Interviewer: The binder covers a patch of helices and loops on ribosomal RNA small subunit methyltransferase G from Mycobacteriales.

The target is: MLNCAIIGEAMPQDASIADIGSGAGLPGIPLALARPDLSITLIEPLLKRSTFLLEVVEELQLDNVTVVRGRAEEKAIKAEVGTVDVVTSRAVAPLGKLAQWSLPLVTRGGVMIAMKGSSVSEELERDAKIIKKAGGGSAEIQLVGVGIVEEPTHLIRIPRVR

The starting minibinder is: QEFLEEFLEIDETLNKFLEKLIRFLEEFGDDDDREEAKKDLSWLQEFFVDFRRDQLKEILEEEKNQ

How do we read the trials?

Designer: All structures and binding effects come from modelling, not measurement. Each trial mutates the reference, the best design so far. Mutated positions belong to the binder, and the residues they touch belong to the target.

Interviewer: First come A37L+D54H, both in helix 2. What happens?

Designer: The start has no reliable pose, so its contacts are unknown. The pair is predicted to stabilize the complex and becomes the reference. H54 rests against A5, while L37 grazes A24. Either could be responsible.

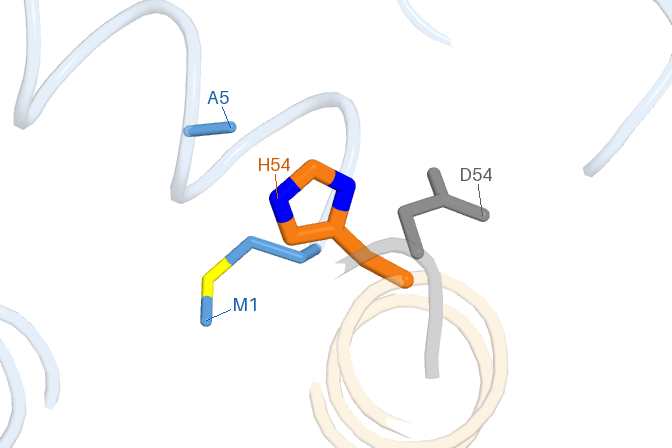
D54H is shown near target M1 and A5, with the old side chain gray, the new one orange and target residues blue. These views use one predicted model apiece and draw its polar contacts as dashes; the discussion ignores those that don't recur across predictions.

Interviewer: And D33E+D40E+W43Y? In helix 2, D33 and D40 form salt bridges with R49 and R90, and W43 lies against L26, P27, R90 and M115.

Designer: They are predicted to destabilize the complex. E33 keeps its bridge, but the pose shifts, with E40 moving to M1 and L2, and Y43 to V149. Tyrosine may fill the tryptophan's site poorly.

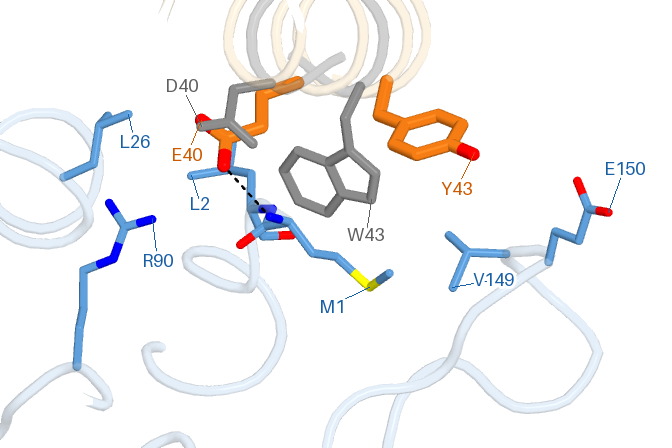
W43Y and D40E are shown with target M1, L2, L26, R90 and V149.

Interviewer: What about K20V+L21E+F47V? In helix 1, K20 pairs with E59 and L21 touches F52. F47, in helix 2, meets C4 and P30.

Designer: The prediction is a strongly destabilized complex, with no dependable pose. Removing a salt bridge, putting charge beside an aromatic ring and shrinking a hydrophobic contact could all contribute.

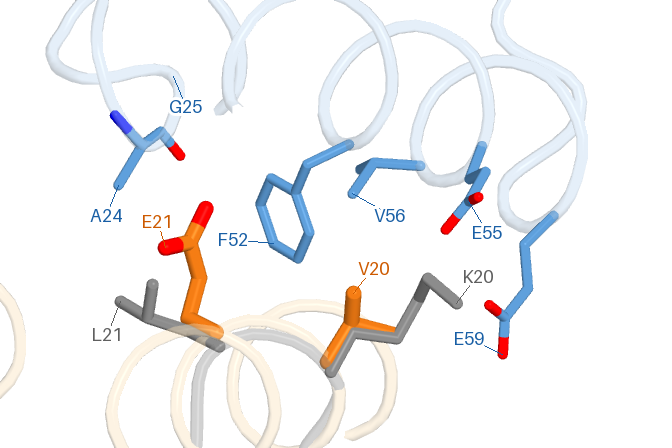
K20V and L21E are shown with target F52, V56 and E59.

Interviewer: In I10A+D50G, helix 1's I10 touches L33, and helix 2's D50 hydrogen-bonds to the M1 and L2 backbone. The result?

Designer: Predicted stability falls. Neither replacement keeps a steady contact, probably for lack of reach, and glycine may also loosen the helix.

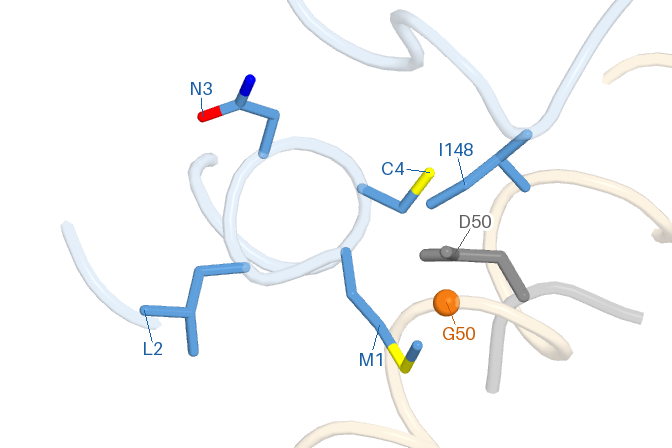
D50G is shown with target M1 and L2.

Interviewer: Then L37D+D50Y+R53V? L37 and R53 only brush A24 and I148, and D50 has those backbone bonds.

Designer: This set is expected to destabilize the complex. No reliable pose emerges, so contacts cannot explain why.

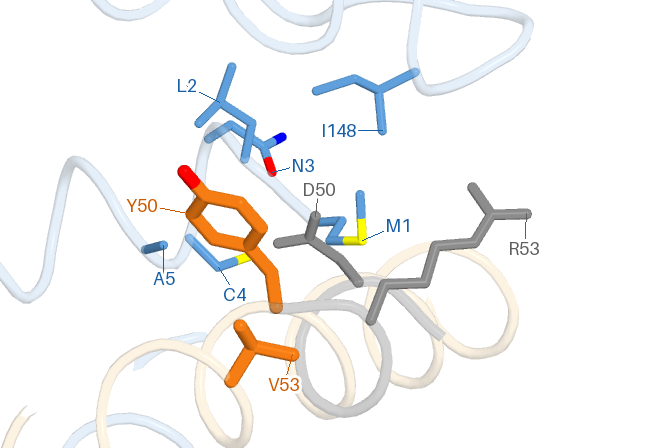
D50Y and R53V are shown with target M1, L2 and I148.

Interviewer: How does F51Y+R53P+H54N fare? These helix 2 residues touch M1, I148 (lightly) and A5, respectively.

Designer: Destabilization is predicted, and the pose is uncertain. Proline is a suspect because it interrupts a helix's hydrogen bonding.

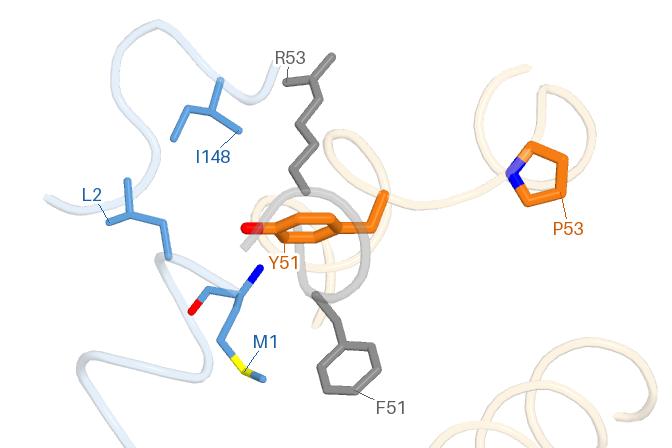
F51Y and R53P are shown with target M1, L2 and I148.

Interviewer: What of F3L+K16R+F28I? In helix 1, F3 has no lasting contact and K16 touches L60. F28, in the loop, meets K48.

Designer: Together they are predicted to stabilize the complex, and they carry forward. L3 and I28 make no steady contact. R16 keeps L60 and adds a hydrogen bond to the E59 backbone, so arginine's reach may help.

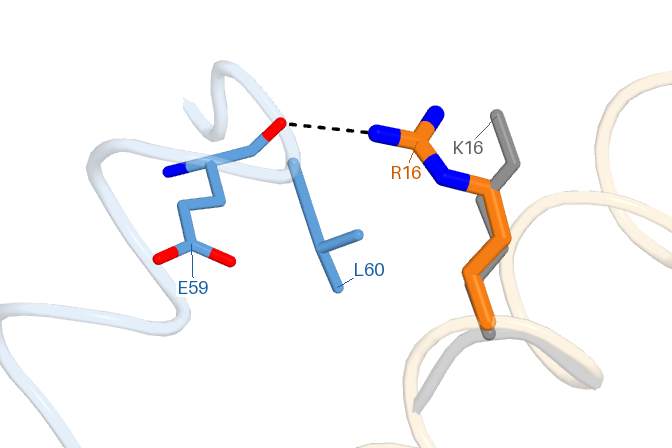
K16R is shown with target E59 and L60.

Interviewer: Next is L21T+E46D+D50N. L21 now touches A24 and F52, helix 2's E46 touches V149, and D50 touches L2.

Designer: The modelled complex is destabilized. T21 and N50 make only glancing contacts, and D46 none that last. The pose shifts, and binder W43 loses P27 and R90. Shorter side chains at 21 and 46 may seat the helices less well.

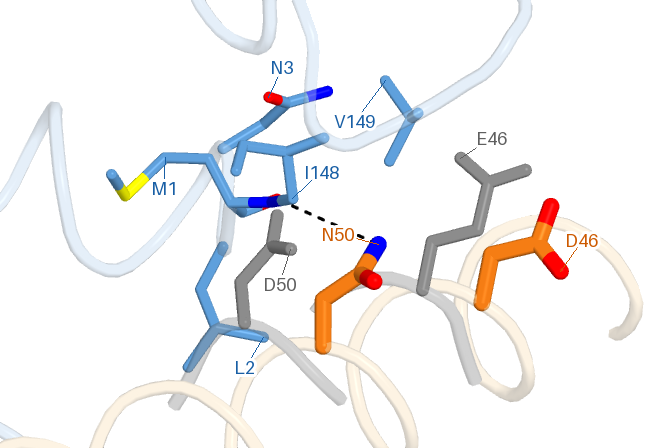
D50N and E46D are shown with target L2, I148 and V149.

Interviewer: And D40S+I59L? D40 bridges to R90 and hydrogen-bonds to the A24 backbone. Binder I59, in helix 2, has no steady partner.

Designer: The pair is predicted to destabilize the complex. S40 hydrogen-bonds to R90, L59 stays clear, and binder H54 loses a hydrogen bond to E9. Which mutation is at fault is unclear.

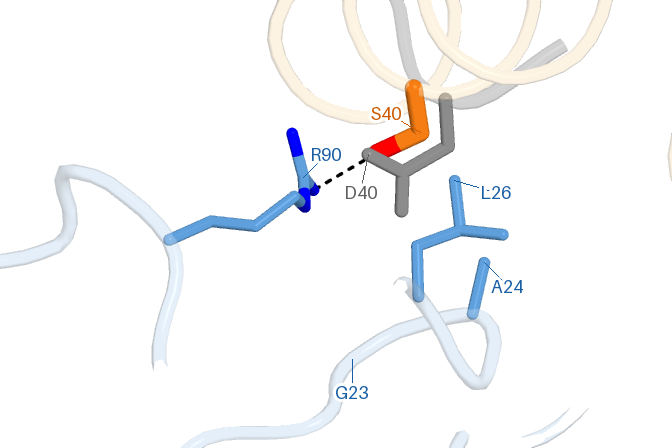
D40S is shown with target A24, L26 and R90.

Interviewer: What about K20L+E46G+D50G? K20 touches V56 and bridges to E59, while E46 and D50 meet V149 and L2.

Designer: Computed stability drops. L20 still lies against V56 and E59, without the bridge, but the glycines retain almost no contact. Two of them probably make helix 2 too flexible.

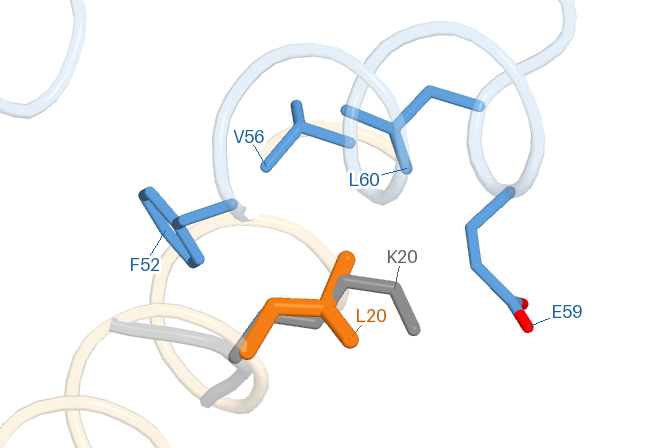
K20L is shown with target V56 and E59.

Interviewer: How about D40S+F48I? D40 still holds R90 and A24, and helix 2's F48 has no regular contact.

Designer: This combination is predicted to stabilize the complex and becomes the reference. S40 only skims A24, L26 and R90, I48 stays off the target, and binder K20 gains L60. Contacts hardly explain the result. D40S now has opposite outcomes on the same reference, so its companion mutation matters, and the salt bridge appears dispensable.

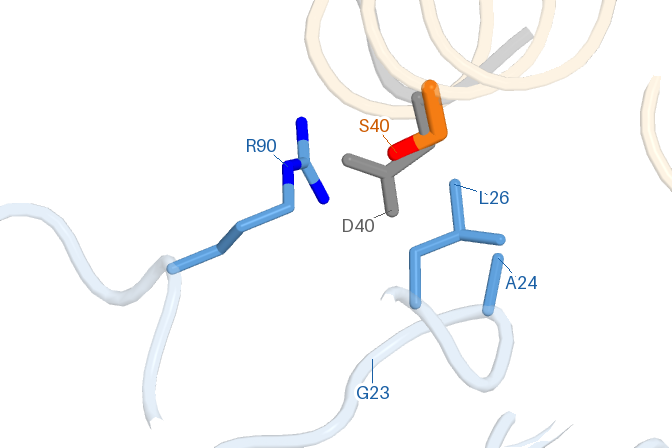
D40S is shown with target G23, A24, L26 and R90.

Interviewer: Take L21I+W43M. L21 sits against A24 and F52, and W43 against L26, P27, R90 and M115.

Designer: A large destabilization is predicted. I21 keeps both partners, and M43 loses only P27. Flexible methionine may be a poor substitute for a broad ring, and isoleucine suits helices less than leucine does.

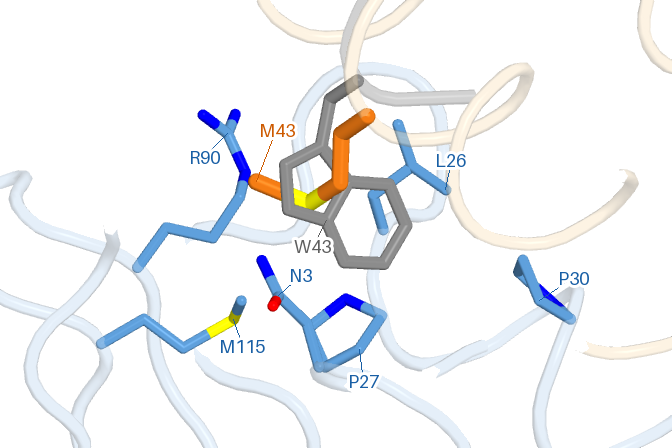
W43M is shown with target L26, P27, R90 and M115.

Interviewer: And I10F+L21Y, where I10 touches L33 and A34, and L21 touches A24 and F52?

Designer: They are expected to destabilize the complex. Both keep their partners, and Y21 adds L26 and a hydrogen bond to the G23 backbone. However, binder K20 loses L60, and binder D50 loses a bond to the A5 backbone. The bulkier rings may disturb the fit elsewhere.

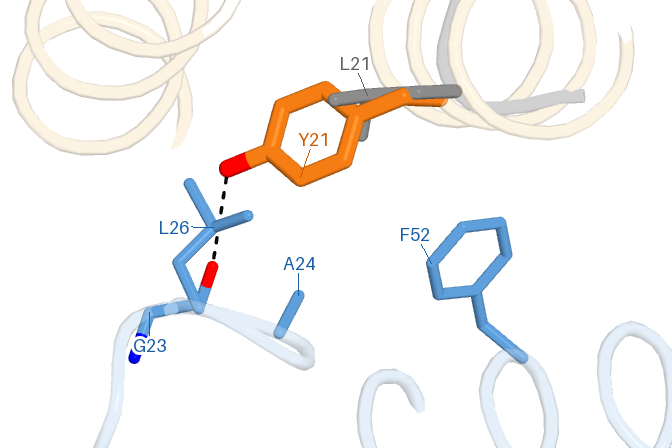
L21Y is shown with target G23, A24, L26 and F52.

Interviewer: What does T13L+I28Q+R53A do? Helix 1's T13 touches L33 and L60, I28 has no steady partner, and R53 brushes L2 and I148.

Designer: It stabilizes the predicted complex, giving a new reference. L13 touches only L33, Q28 grazes K48, and A53 has no lasting contact. Leucine and alanine both favor helices, and glutamine suits an exposed loop, so the gain may lie partly within the binder.

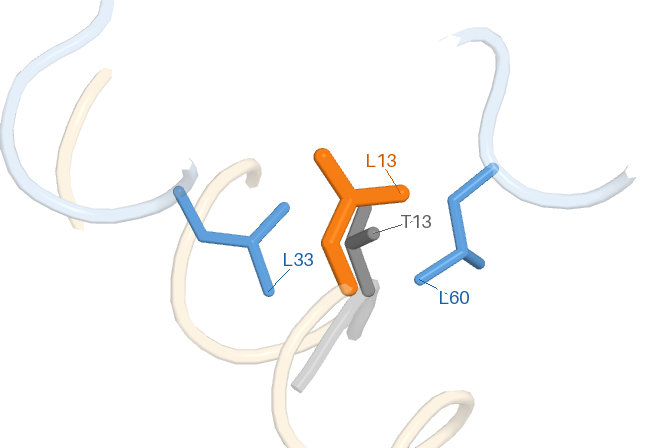
T13L is shown with target L33 and L60.

Interviewer: Then Q1N+K20L+E63A? Q1 and E63, near the binder's ends, have no steady contacts. K20 touches E55 and V56 and bridges to E59.

Designer: Stabilization is predicted, and all three are kept. N1 and A63 stay clear, while L20 lies against V56, E59 and L60. Nonpolar packing may make up for the bridge, which suggests the glycines caused the earlier loss with K20L.

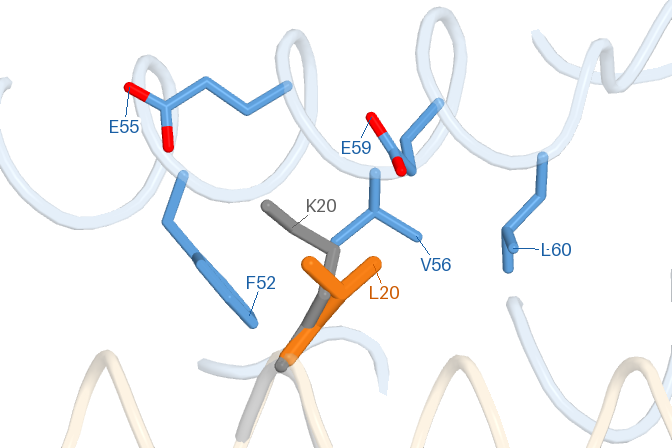
K20L is shown with target E55, V56, E59 and L60.

Interviewer: And R16K+F17W? R16 bonds to E59's side chain and backbone. Its neighbor F17 nestles among L26, I29, P30, F52 and V56.

Designer: The complex is predicted to be greatly destabilized. K16 keeps only L60. W17 gains a hydrogen bond to the A24 backbone but loses F52, and binder I10, L14 and L20 each lose a contact. Tryptophan may be too large here, compounding the loss of E59.

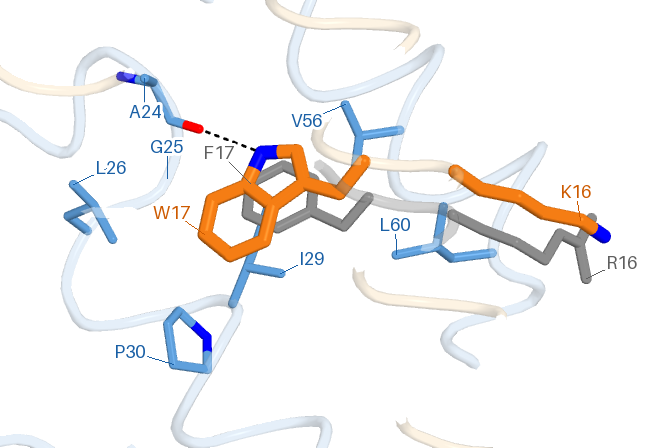
F17W and R16K are shown with target A24, L26, P30, V56 and L60.

Interviewer: What about L20W+L21P+F24W, all in helix 1? L20 covers V56, E59 and L60, L21 touches F52, and F24 meets R49 and F52.

Designer: They are predicted to destabilize the complex severely, leaving no trustworthy pose. A proline between two bulky rings plausibly distorts the helix.

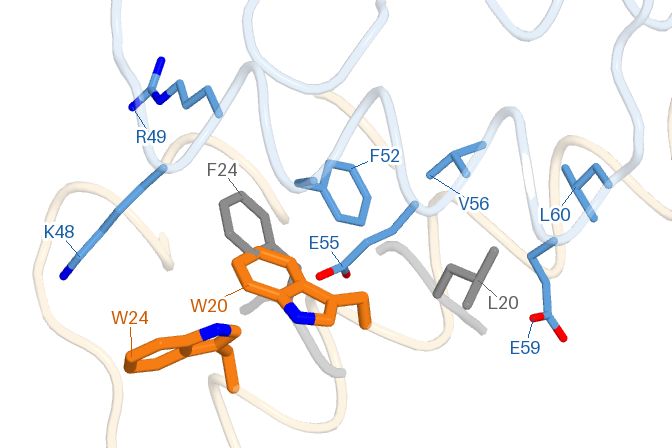
L20W and F24W are shown with target R49, F52, V56 and L60.

Interviewer: Which design comes out best?

Designer: The reference formed by Q1N+K20L+E63A. Its modelled interface is confident, and its predicted binding is far better than the start's.

Its sequence is: NELLEEFLEIDELLNRFLELLIRFLEEQGDDDDREELKKSLSWLQEFIVDFRAHQLKEILEEAKNQ

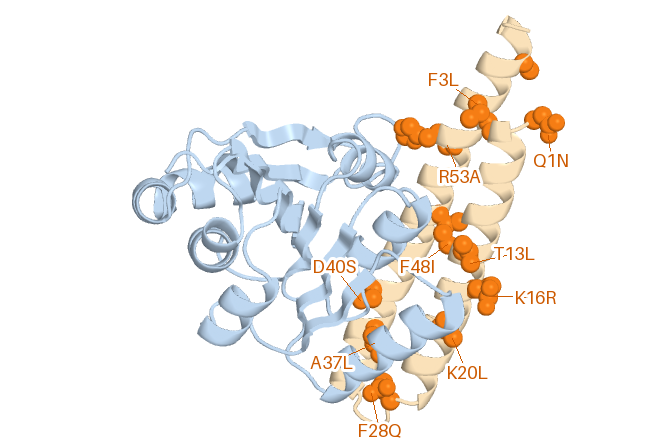
The final complex shows the target in pale blue and the binder in pale orange, with side chains that differ from the start as orange spheres.

Interviewer: So what does this target want from a binder?

Designer: The predictions favor a hydrophobic face with polar edges. On binder helix 1, I10, L13 and L14 cover target L33, and F17 fits among L26, I29, P30, F52 and V56. Binder L20 covers V56 and L60, while L21 and F24 meet F52. On helix 2, W43 spreads its ring across L26, P27, R90 and M115, and L44 and F47 meet P30.

At the edges, binder R16 and E36 pair with target E59 and R49, and S40 hydrogen-bonds to R90. Binder D50 and H54 hold target A5.

Every variant replacing binder L21, W43 or D50 fares worse, though always alongside other mutations. The predictions also argue against proline or glycine within the helices, and against bulkier rings where the side chains already fit.